Substitutions in a nanobody modelled against a bacterial phosphoesterase

The starting design was a nanobody of 125 residues, modelled with its second and third complementarity-determining regions (CDR2 and CDR3) resting against strands near the C-terminus of a bacterial phosphoesterase. All structures were predicted, and each effect reported here reflects a computed assessment of the interface rather than a measurement.

Target sequence: MLIGLISDTHGLLRPEALAALQGCERIIHAGDIGKPAVLDGLRALAPVDAIRGNIDTADWAQALPDRLDLQVGDLRVHVLHDLKELDIDPQAAGIDVVIAGHSHQPNIERRDGVLYINPGSAGPRRFRLPISLALLRPEGGNAQAELIRLD

Starting nanobody sequence: QVQLQESGGGLVQAGGSLRLSCAASGRTFSTSAMGWFRQAPGKEREFVAAISSIVGRTKYVDSVKGRFTISRDNSKNTVYLEMNSLKPEDTAVYYCGAMLMTTLRYYREEDVDYWGQGTQVTVSS

Predicted complex (target, then binder):
Amino acid sequence: MLIGLISDTHGLLRPEALAALQGCERIIHAGDIGKPAVLDGLRALAPVDAIRGNIDTADWAQALPDRLDLQVGDLRVHVLHDLKELDIDPQAAGIDVVIAGHSHQPNIERRDGVLYINPGSAGPRRFRLPISLALLRPEGGNAQAELIRLD
Amino acid sequence: QVQLQESGGGLVQAGGSLRLSCAASGRTFSTSAMGWFRQAPGKEREFVAAISSIVGRTKYVDSVKGRFTISRDNSKNTVYLEMNSLKPEDTAVYYCGAMLMTTLRYYREEDVDYWGQGTQVTVSS
């Protein structure tokens, strides 16, 4: 089972992002989608779970939640756009993976048995930040992830 | 921090085989792509092979395709390079590298976040 993690597309769906997501069974978008065409393009590859980000204020986005709690294989996954707004203790809540965007800073970090993933931004380049996305794979009792540089 | 230690180098006759190992210490092995680079005397360090962390996607420089095989064992935090049909042109110091971000292109030296110290491979005629 291979899960695509993408964020902060800001209306741009790069061909390199689609190539990196080939073979994913599901895709999770952590917000700042920008345009509905981004979701349409991702859905051509796999089912997409998406949340709203800061810029997703138009009518088409109002059906999207601000947060998601998902079961991915044996993993409990919490998705929010801005990690600074985390208002639960993921370990105490039985959450295995927290996915966030917003900062455009790709990162994978384990804290107290919880895996925190920011896939970075797959959208237009911002300053000197990388263009990236991530992959997630449940494996045994663990979550494995990798960052993919698109630029 | 990741620390990398290569082993398995040595002297071998042309047509022979060697298996290189790179043991990693640190917590980022399972999330990092791992690779091998080599540097012959008087030349720049060049990409040889890499393997991504969770998809296991491999890449090889054309000159070693079909002769070298990269693999990884995450339970041992170790990446391997199986080198078969060795040629004198393969003589080099072989370096293990860890890349925190993978890529769909060939890896370059600047993509490597952590380097090993290298192990000498010498192929005699």

Residues are numbered sequentially along each chain, without an antibody numbering scheme. In CDR2, Ser53 hydrogen-bonded to target Glu146, while Ile54 lay against target Leu2, Leu135 to Arg137 and Gln144 to Glu146. Its neighbour Val55 also touched Leu2. In CDR3, Met101 rested on target Pro106, Leu147 and Arg149, Thr102 paired its backbone with those of Leu147 and Arg149, and Leu104 reached target Ala19 and Ala20. Each step altered the working design, meaning the best one found up to that point, and was compared with it.

The first step, Ser52Pro in CDR2, made predicted binding stronger. Both serine and proline only grazed target Glu146, but the neighbouring contacts shifted. Binder Ser53 gained a hydrogen bond to the backbone of target Ala145, and the Val55 backbone bonded to target Arg137 and Gln144, while Ser53 and Ile54 each lost a backbone bond. Proline restricts backbone rotation and may have held the loop in a more suitable shape. It was carried forward.

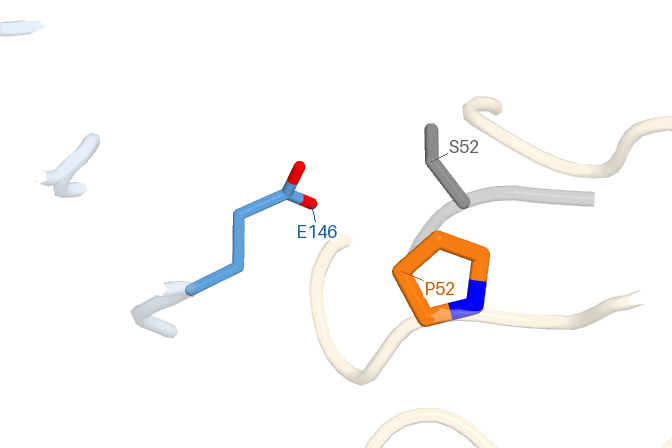
Ser52Pro beside target Glu146, with the old side chain in gray, the new one in orange and target residues in blue. Dashes in these pictures mark polar contacts in a single prediction; some don't hold up in repeat predictions, and the text doesn't count them.

With Thr31Tyr/Met101Glu, the modelled interface deteriorated sharply. Thr31 in CDR1 had touched target Ile108, and Met101 had lain among target Pro106, Pro130, Leu147 and Arg149. The variant could not be placed reliably, so its contacts were unknown. A charged group among largely nonpolar neighbours was a plausible cause, although this step could not separate it from the bulkier tyrosine.

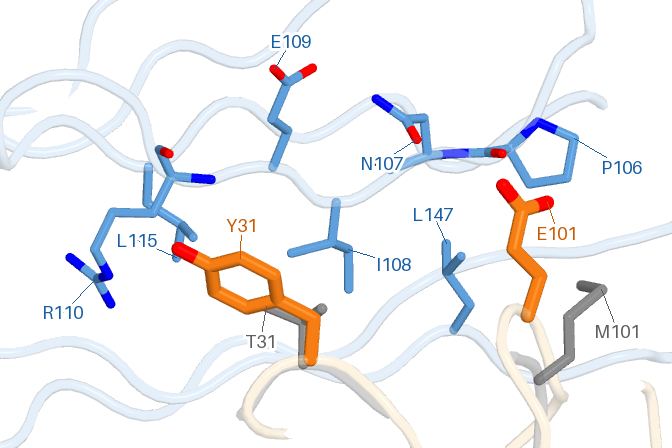
Thr31Tyr/Met101Glu laid onto the earlier design's pose, with target residues including Pro106, Ile108 and Leu147.

Leu100Val/Leu104Gly, both in CDR3, weakened predicted binding. Position 100 had only marginal contact with target Leu147 before and after. Leu104, however, had covered target Ala19, Ala20 and Ile148, whereas glycine merely brushed Glu146 and Ile148. Binder Thr102 also lost hydrogen bonds to target Glu146 and the Leu147 backbone. Removing the leucine side chain probably uncovered a nonpolar patch and loosened the loop, though neither substitution was tested alone.

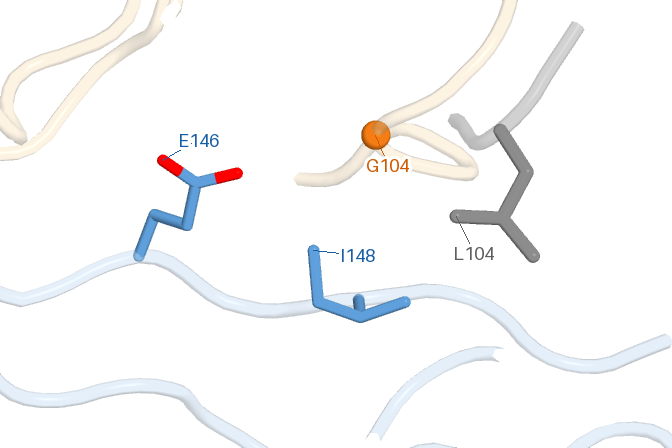
Leu104Gly near target Glu146 and Ile148, with the old binder laid onto the new pose.

After Ser53Val/Val55Gln, predicted binding was essentially unchanged. Val53 gave up the serine's hydrogen bond to target Ala145, but settled against Gln144 and Glu146 and bonded to the latter through its backbone. Gln55 lost the valine's backbone bonds and only skimmed target Arg137. Gains and losses in CDR2 appeared to balance, and the pair was not retained.

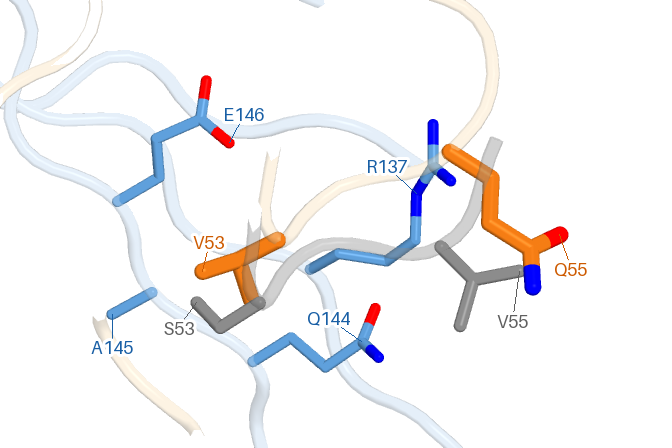
Ser53Val/Val55Gln with target Arg137, Gln144, Ala145 and Glu146.

Val55Gly caused the modelled interface to deteriorate. The backbone bonds from position 55 to target Arg137 and Gln144 disappeared, and new ones from binder Ser53 and Ile54 to Glu146 did not compensate. Although the lost bonds involved the main chain, the branched valine may have helped position it in a way that flexible glycine could not.

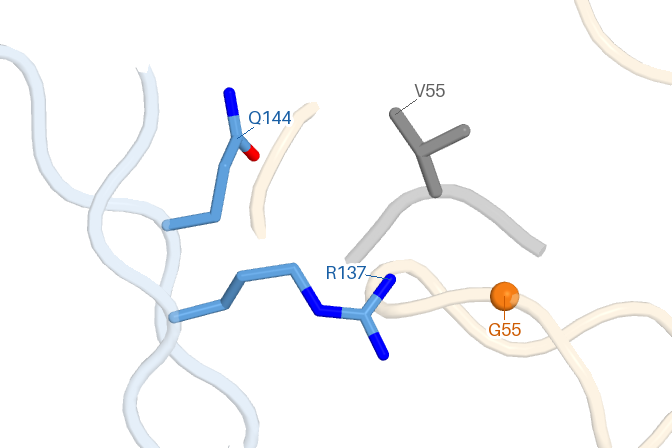
Val55Gly with target Arg137 and Gln144.

Predicted binding was much weaker with Val55Leu. Leucine reached target Leu2 and Leu135, but lost both of the valine's backbone bonds. Binder Arg57 also lost its salt bridge to target Glu146, and binder Arg105 came close to the similarly charged target Arg149. The added hydrophobic contact seemingly came at the price of displacing other parts of the interface.

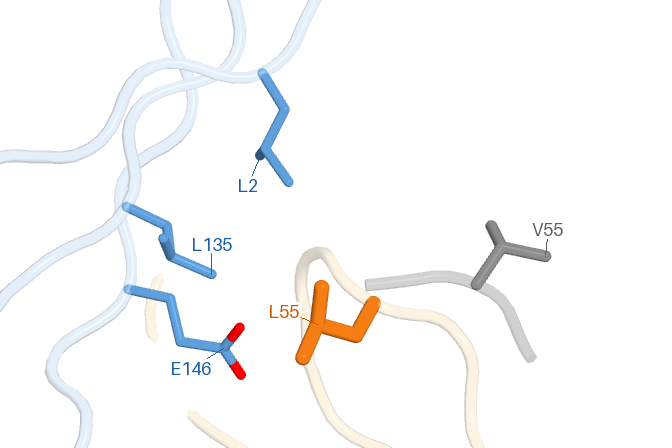
Val55Leu with target Leu2, Leu135 and Glu146, the old binder laid onto the new pose.

The CDR3 pair Met101Glu/Thr103Ser also greatly weakened predicted binding, and no dependable placement emerged. Thr103 had made little contact beyond grazing target Arg149, and serine was a conservative replacement. Suspicion therefore fell again on exchanging the well-packed methionine for glutamate, although that substitution had still not been isolated.

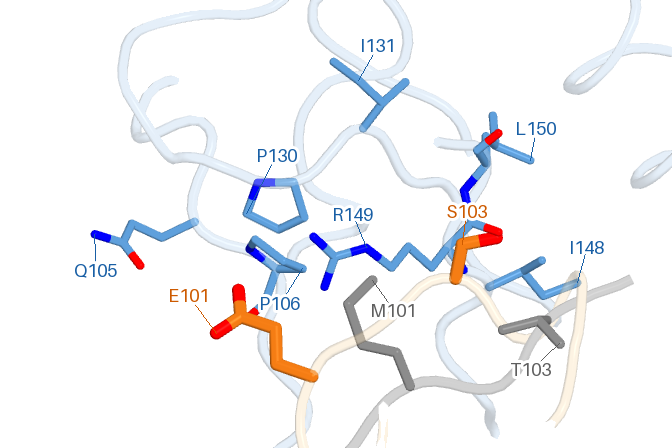
Met101Glu/Thr103Ser laid onto the earlier design's pose, with target residues including Pro106, Pro130 and Arg149.

With Val55Phe, the modelled interface deteriorated severely. The valine's bonds to target Arg137 and Gln144 could not be compared with new contacts, because the variant's position was uncertain. Together with the leucine result, this suggested that position 55 accommodated bulky hydrophobic groups poorly. Length alone was an unlikely explanation, since the flexible, polar glutamine had been tolerated alongside Ser53Val.

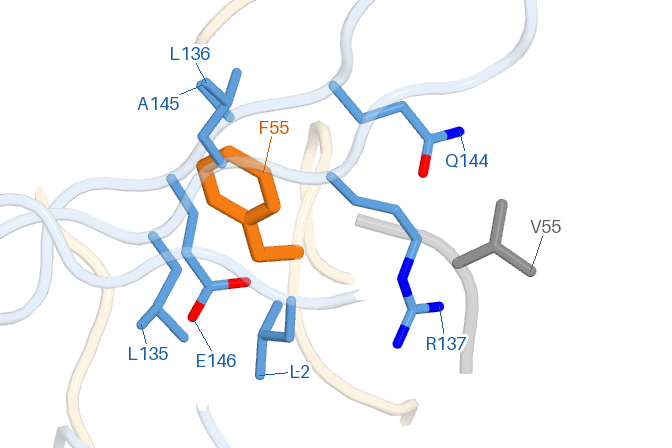
Val55Phe laid onto the earlier design's pose, with target residues including Leu2, Leu135, Arg137 and Gln144.

Ile54Val/Arg57Ser, in CDR2, left predicted binding far weaker and the binding arrangement unresolved. Ile54 had nestled among target Leu2, Leu135, Arg137 and Gln144 to Glu146, while Arg57 had formed the salt bridge with Glu146. Shortening the first side chain and removing the charge of the second probably undermined two supports at once, in unknown proportions.

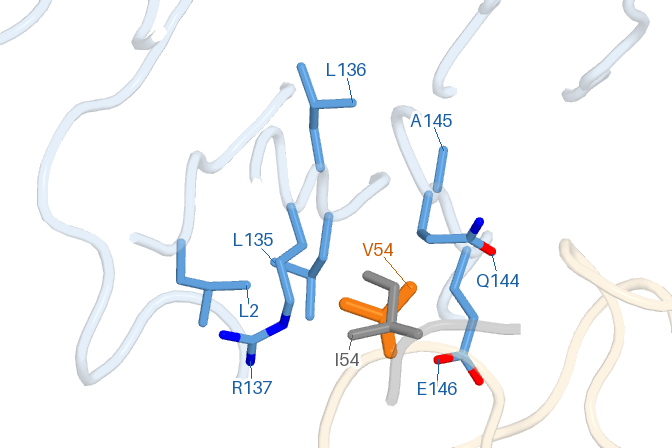
Ile54Val with target Leu2, Leu135 to Arg137 and Gln144 to Glu146.

Phe29Tyr, in CDR1, improved the modelled interface. Phenylalanine had made no persistent target contact, whereas tyrosine lay along the strand formed by target Ile108, Glu109 and Arg110. Binder Ser32 gained a hydrogen bond to the backbone of target Leu147, and Leu104 reached target Glu16. A few contacts were lost, including that of binder Thr31 with Ile108. The hydroxyl may have suited the ring to this partly charged surface. Tyr29 joined Pro52 in the working design.

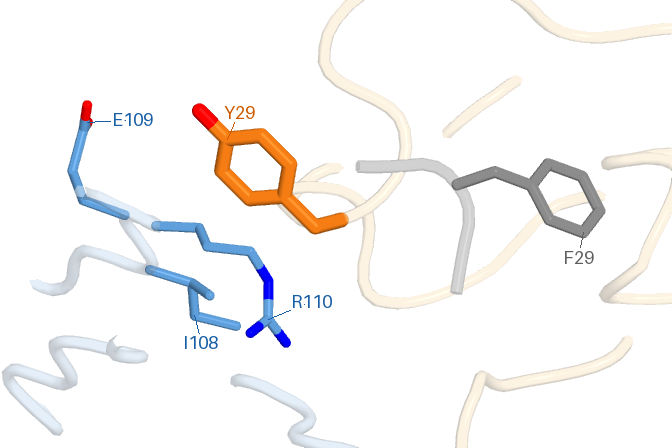
Phe29Tyr with target Ile108, Glu109 and Arg110, the old binder laid onto the new pose.

Predicted binding became much weaker on introducing Arg57Tyr/Met101Leu. Tyr57 made no lasting target contact, so the salt bridge with Glu146 was gone. Leu101 still met target Pro106, Pro130 and Arg149, but no longer reached Leu147. Although similarly hydrophobic, the branched leucine may have fitted this site less well than the slender methionine.

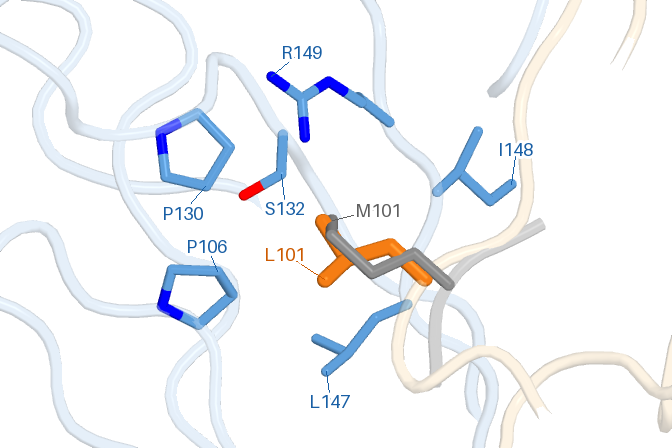
Met101Leu with target residues including Pro106, Pro130, Leu147 and Arg149.

Arg57Tyr alone weakened predicted binding, though less than the preceding pair. The salt bridge was again lost, as was the contact of binder Ile54 with target Leu2, while the Ile54 and Val55 backbones gained bonds to Glu146. This supported a role for the positive charge at position 57, and implied that Met101Leu had carried an additional cost.

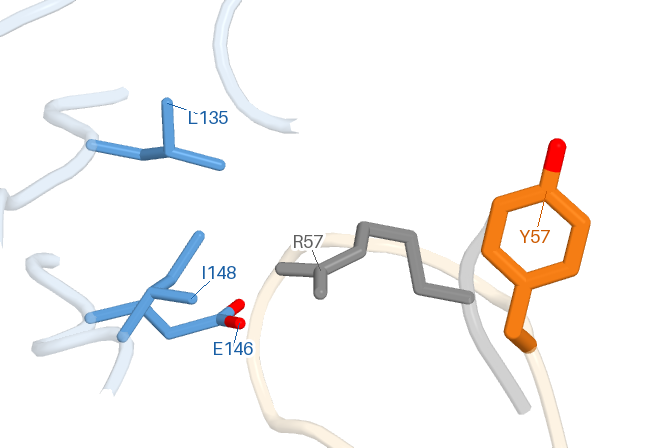
Arg57Tyr with target Leu135, Glu146 and Ile148.

Thr102Lys/Leu104Ile produced a marked deterioration of the modelled interface. Lys102 kept the backbone pairing with target Leu147 and Arg149 and formed a salt bridge with Glu146, but lost the threonine's side-chain hydrogen bonds to Glu146 and the Leu147 backbone. Ile104 retained target Glu16 and exchanged Ala20 and Ile148 for Leu150. In CDR2, Ile54 lost contact with target Leu2 and Leu135. The new charge pair apparently could not offset the poorer fit, although the loss could not be assigned to either substitution.

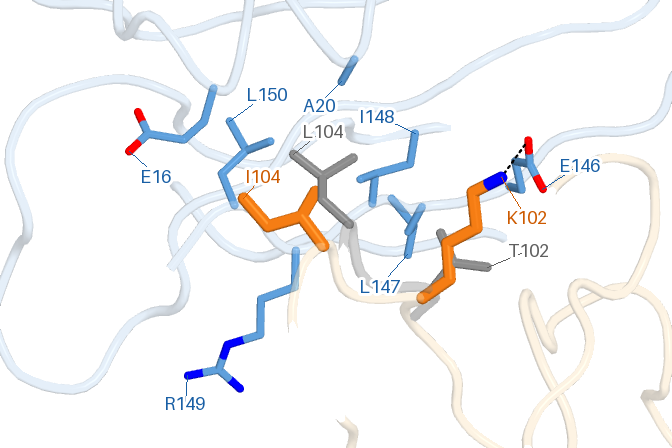
Thr102Lys/Leu104Ile with target Glu16, Ala20 and Glu146 to Leu150.

Met101Glu by itself made predicted binding far weaker. Glutamate left the site formed by target Pro106, Pro130, Leu147 and Arg149 and instead touched target Leu70, while binder Tyr29 lost contact with Ile108. This substitution was thus sufficient for a large loss, consistent with both earlier pairs containing it. Despite the nearby arginine, the site appeared to favor nonpolar packing over a negative charge.

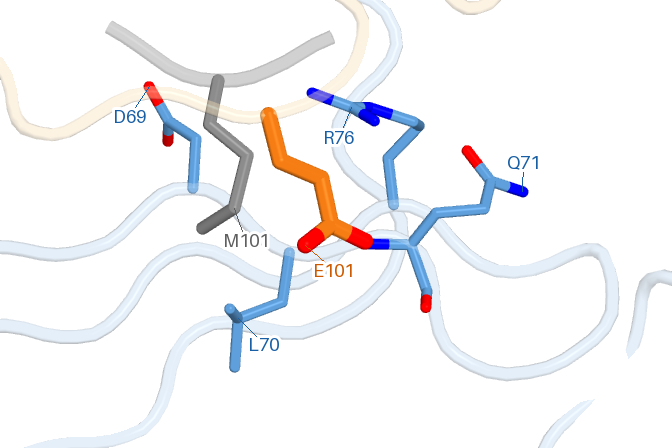
Met101Glu with target Asp69, Leu70, Gln71 and Arg76, the old binder laid onto the new pose.

With Thr31Ile/Gly56Asp, in CDR1 and CDR2 respectively, predicted binding was stronger. Neither original residue had a stable target contact. Ile31 only grazed target Ala145, and Asp56 remained unengaged, so their own contacts did not explain the gain. The binder's Ile54 backbone gained bonds to target Arg137 and Glu146, and that of Val55 to Glu146, while Ile54 lost Leu2 and Thr102 lost its bond to Glu146. An indirect effect on loop shape was possible. Both substitutions were kept, with their separate contributions unknown.

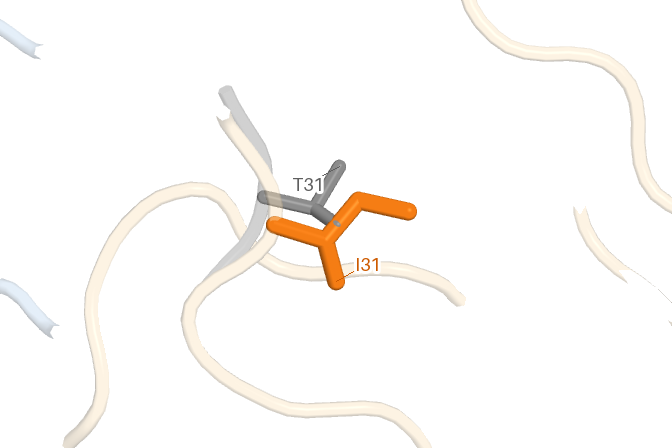
Thr31Ile, with no target residue close enough to be drawn.

The best design overall therefore carried Phe29Tyr/Thr31Ile/Ser52Pro/Gly56Asp. Its interface was modelled with confidence, and its predicted binding was far stronger than that of the starting nanobody. It also showed a salt bridge between binder Arg27 and target Glu109, although framework Arg72 lay near the like charge of target Arg137.

Final nanobody sequence: QVQLQESGGGLVQAGGSLRLSCAASGRTYSISAMGWFRQAPGKEREFVAAIPSIVDRTKYVDSVKGRFTISRDNSKNTVYLEMNSLKPEDTAVYYCGAMLMTTLRYYREEDVDYWGQGTQVTVSS

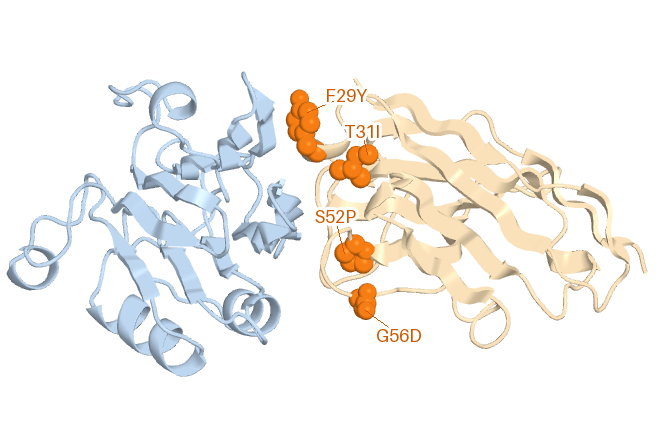
The whole final complex, with the target in pale blue, the binder in pale orange and side chains differing from the start as orange spheres.

Taken together, the predictions favor a binder that grips the target strand from Gln144 to Arg149 through backbone hydrogen bonds and surrounds them with well-fitted side chains. In CDR3, they favor methionine at 101 against target Pro106, Pro130 and Leu147, and, on evidence from paired substitutions, threonine at 102 and leucine at 104, the latter over target Ala20 and Ile148. In CDR2, they favor proline at 52, a compact valine at 55 and arginine at 57 near target Glu146, with the extensively packed Ile54 left in place. In CDR1, they favor tyrosine at 29 along target Ile108 to Arg110, while Ile31 and Asp56 are supported only as a pair. They argue against glutamate and probably leucine at 101, glycine or bulky hydrophobic residues at 55, and trading an established hydrogen-bond network for one new hydrophobic contact or salt bridge.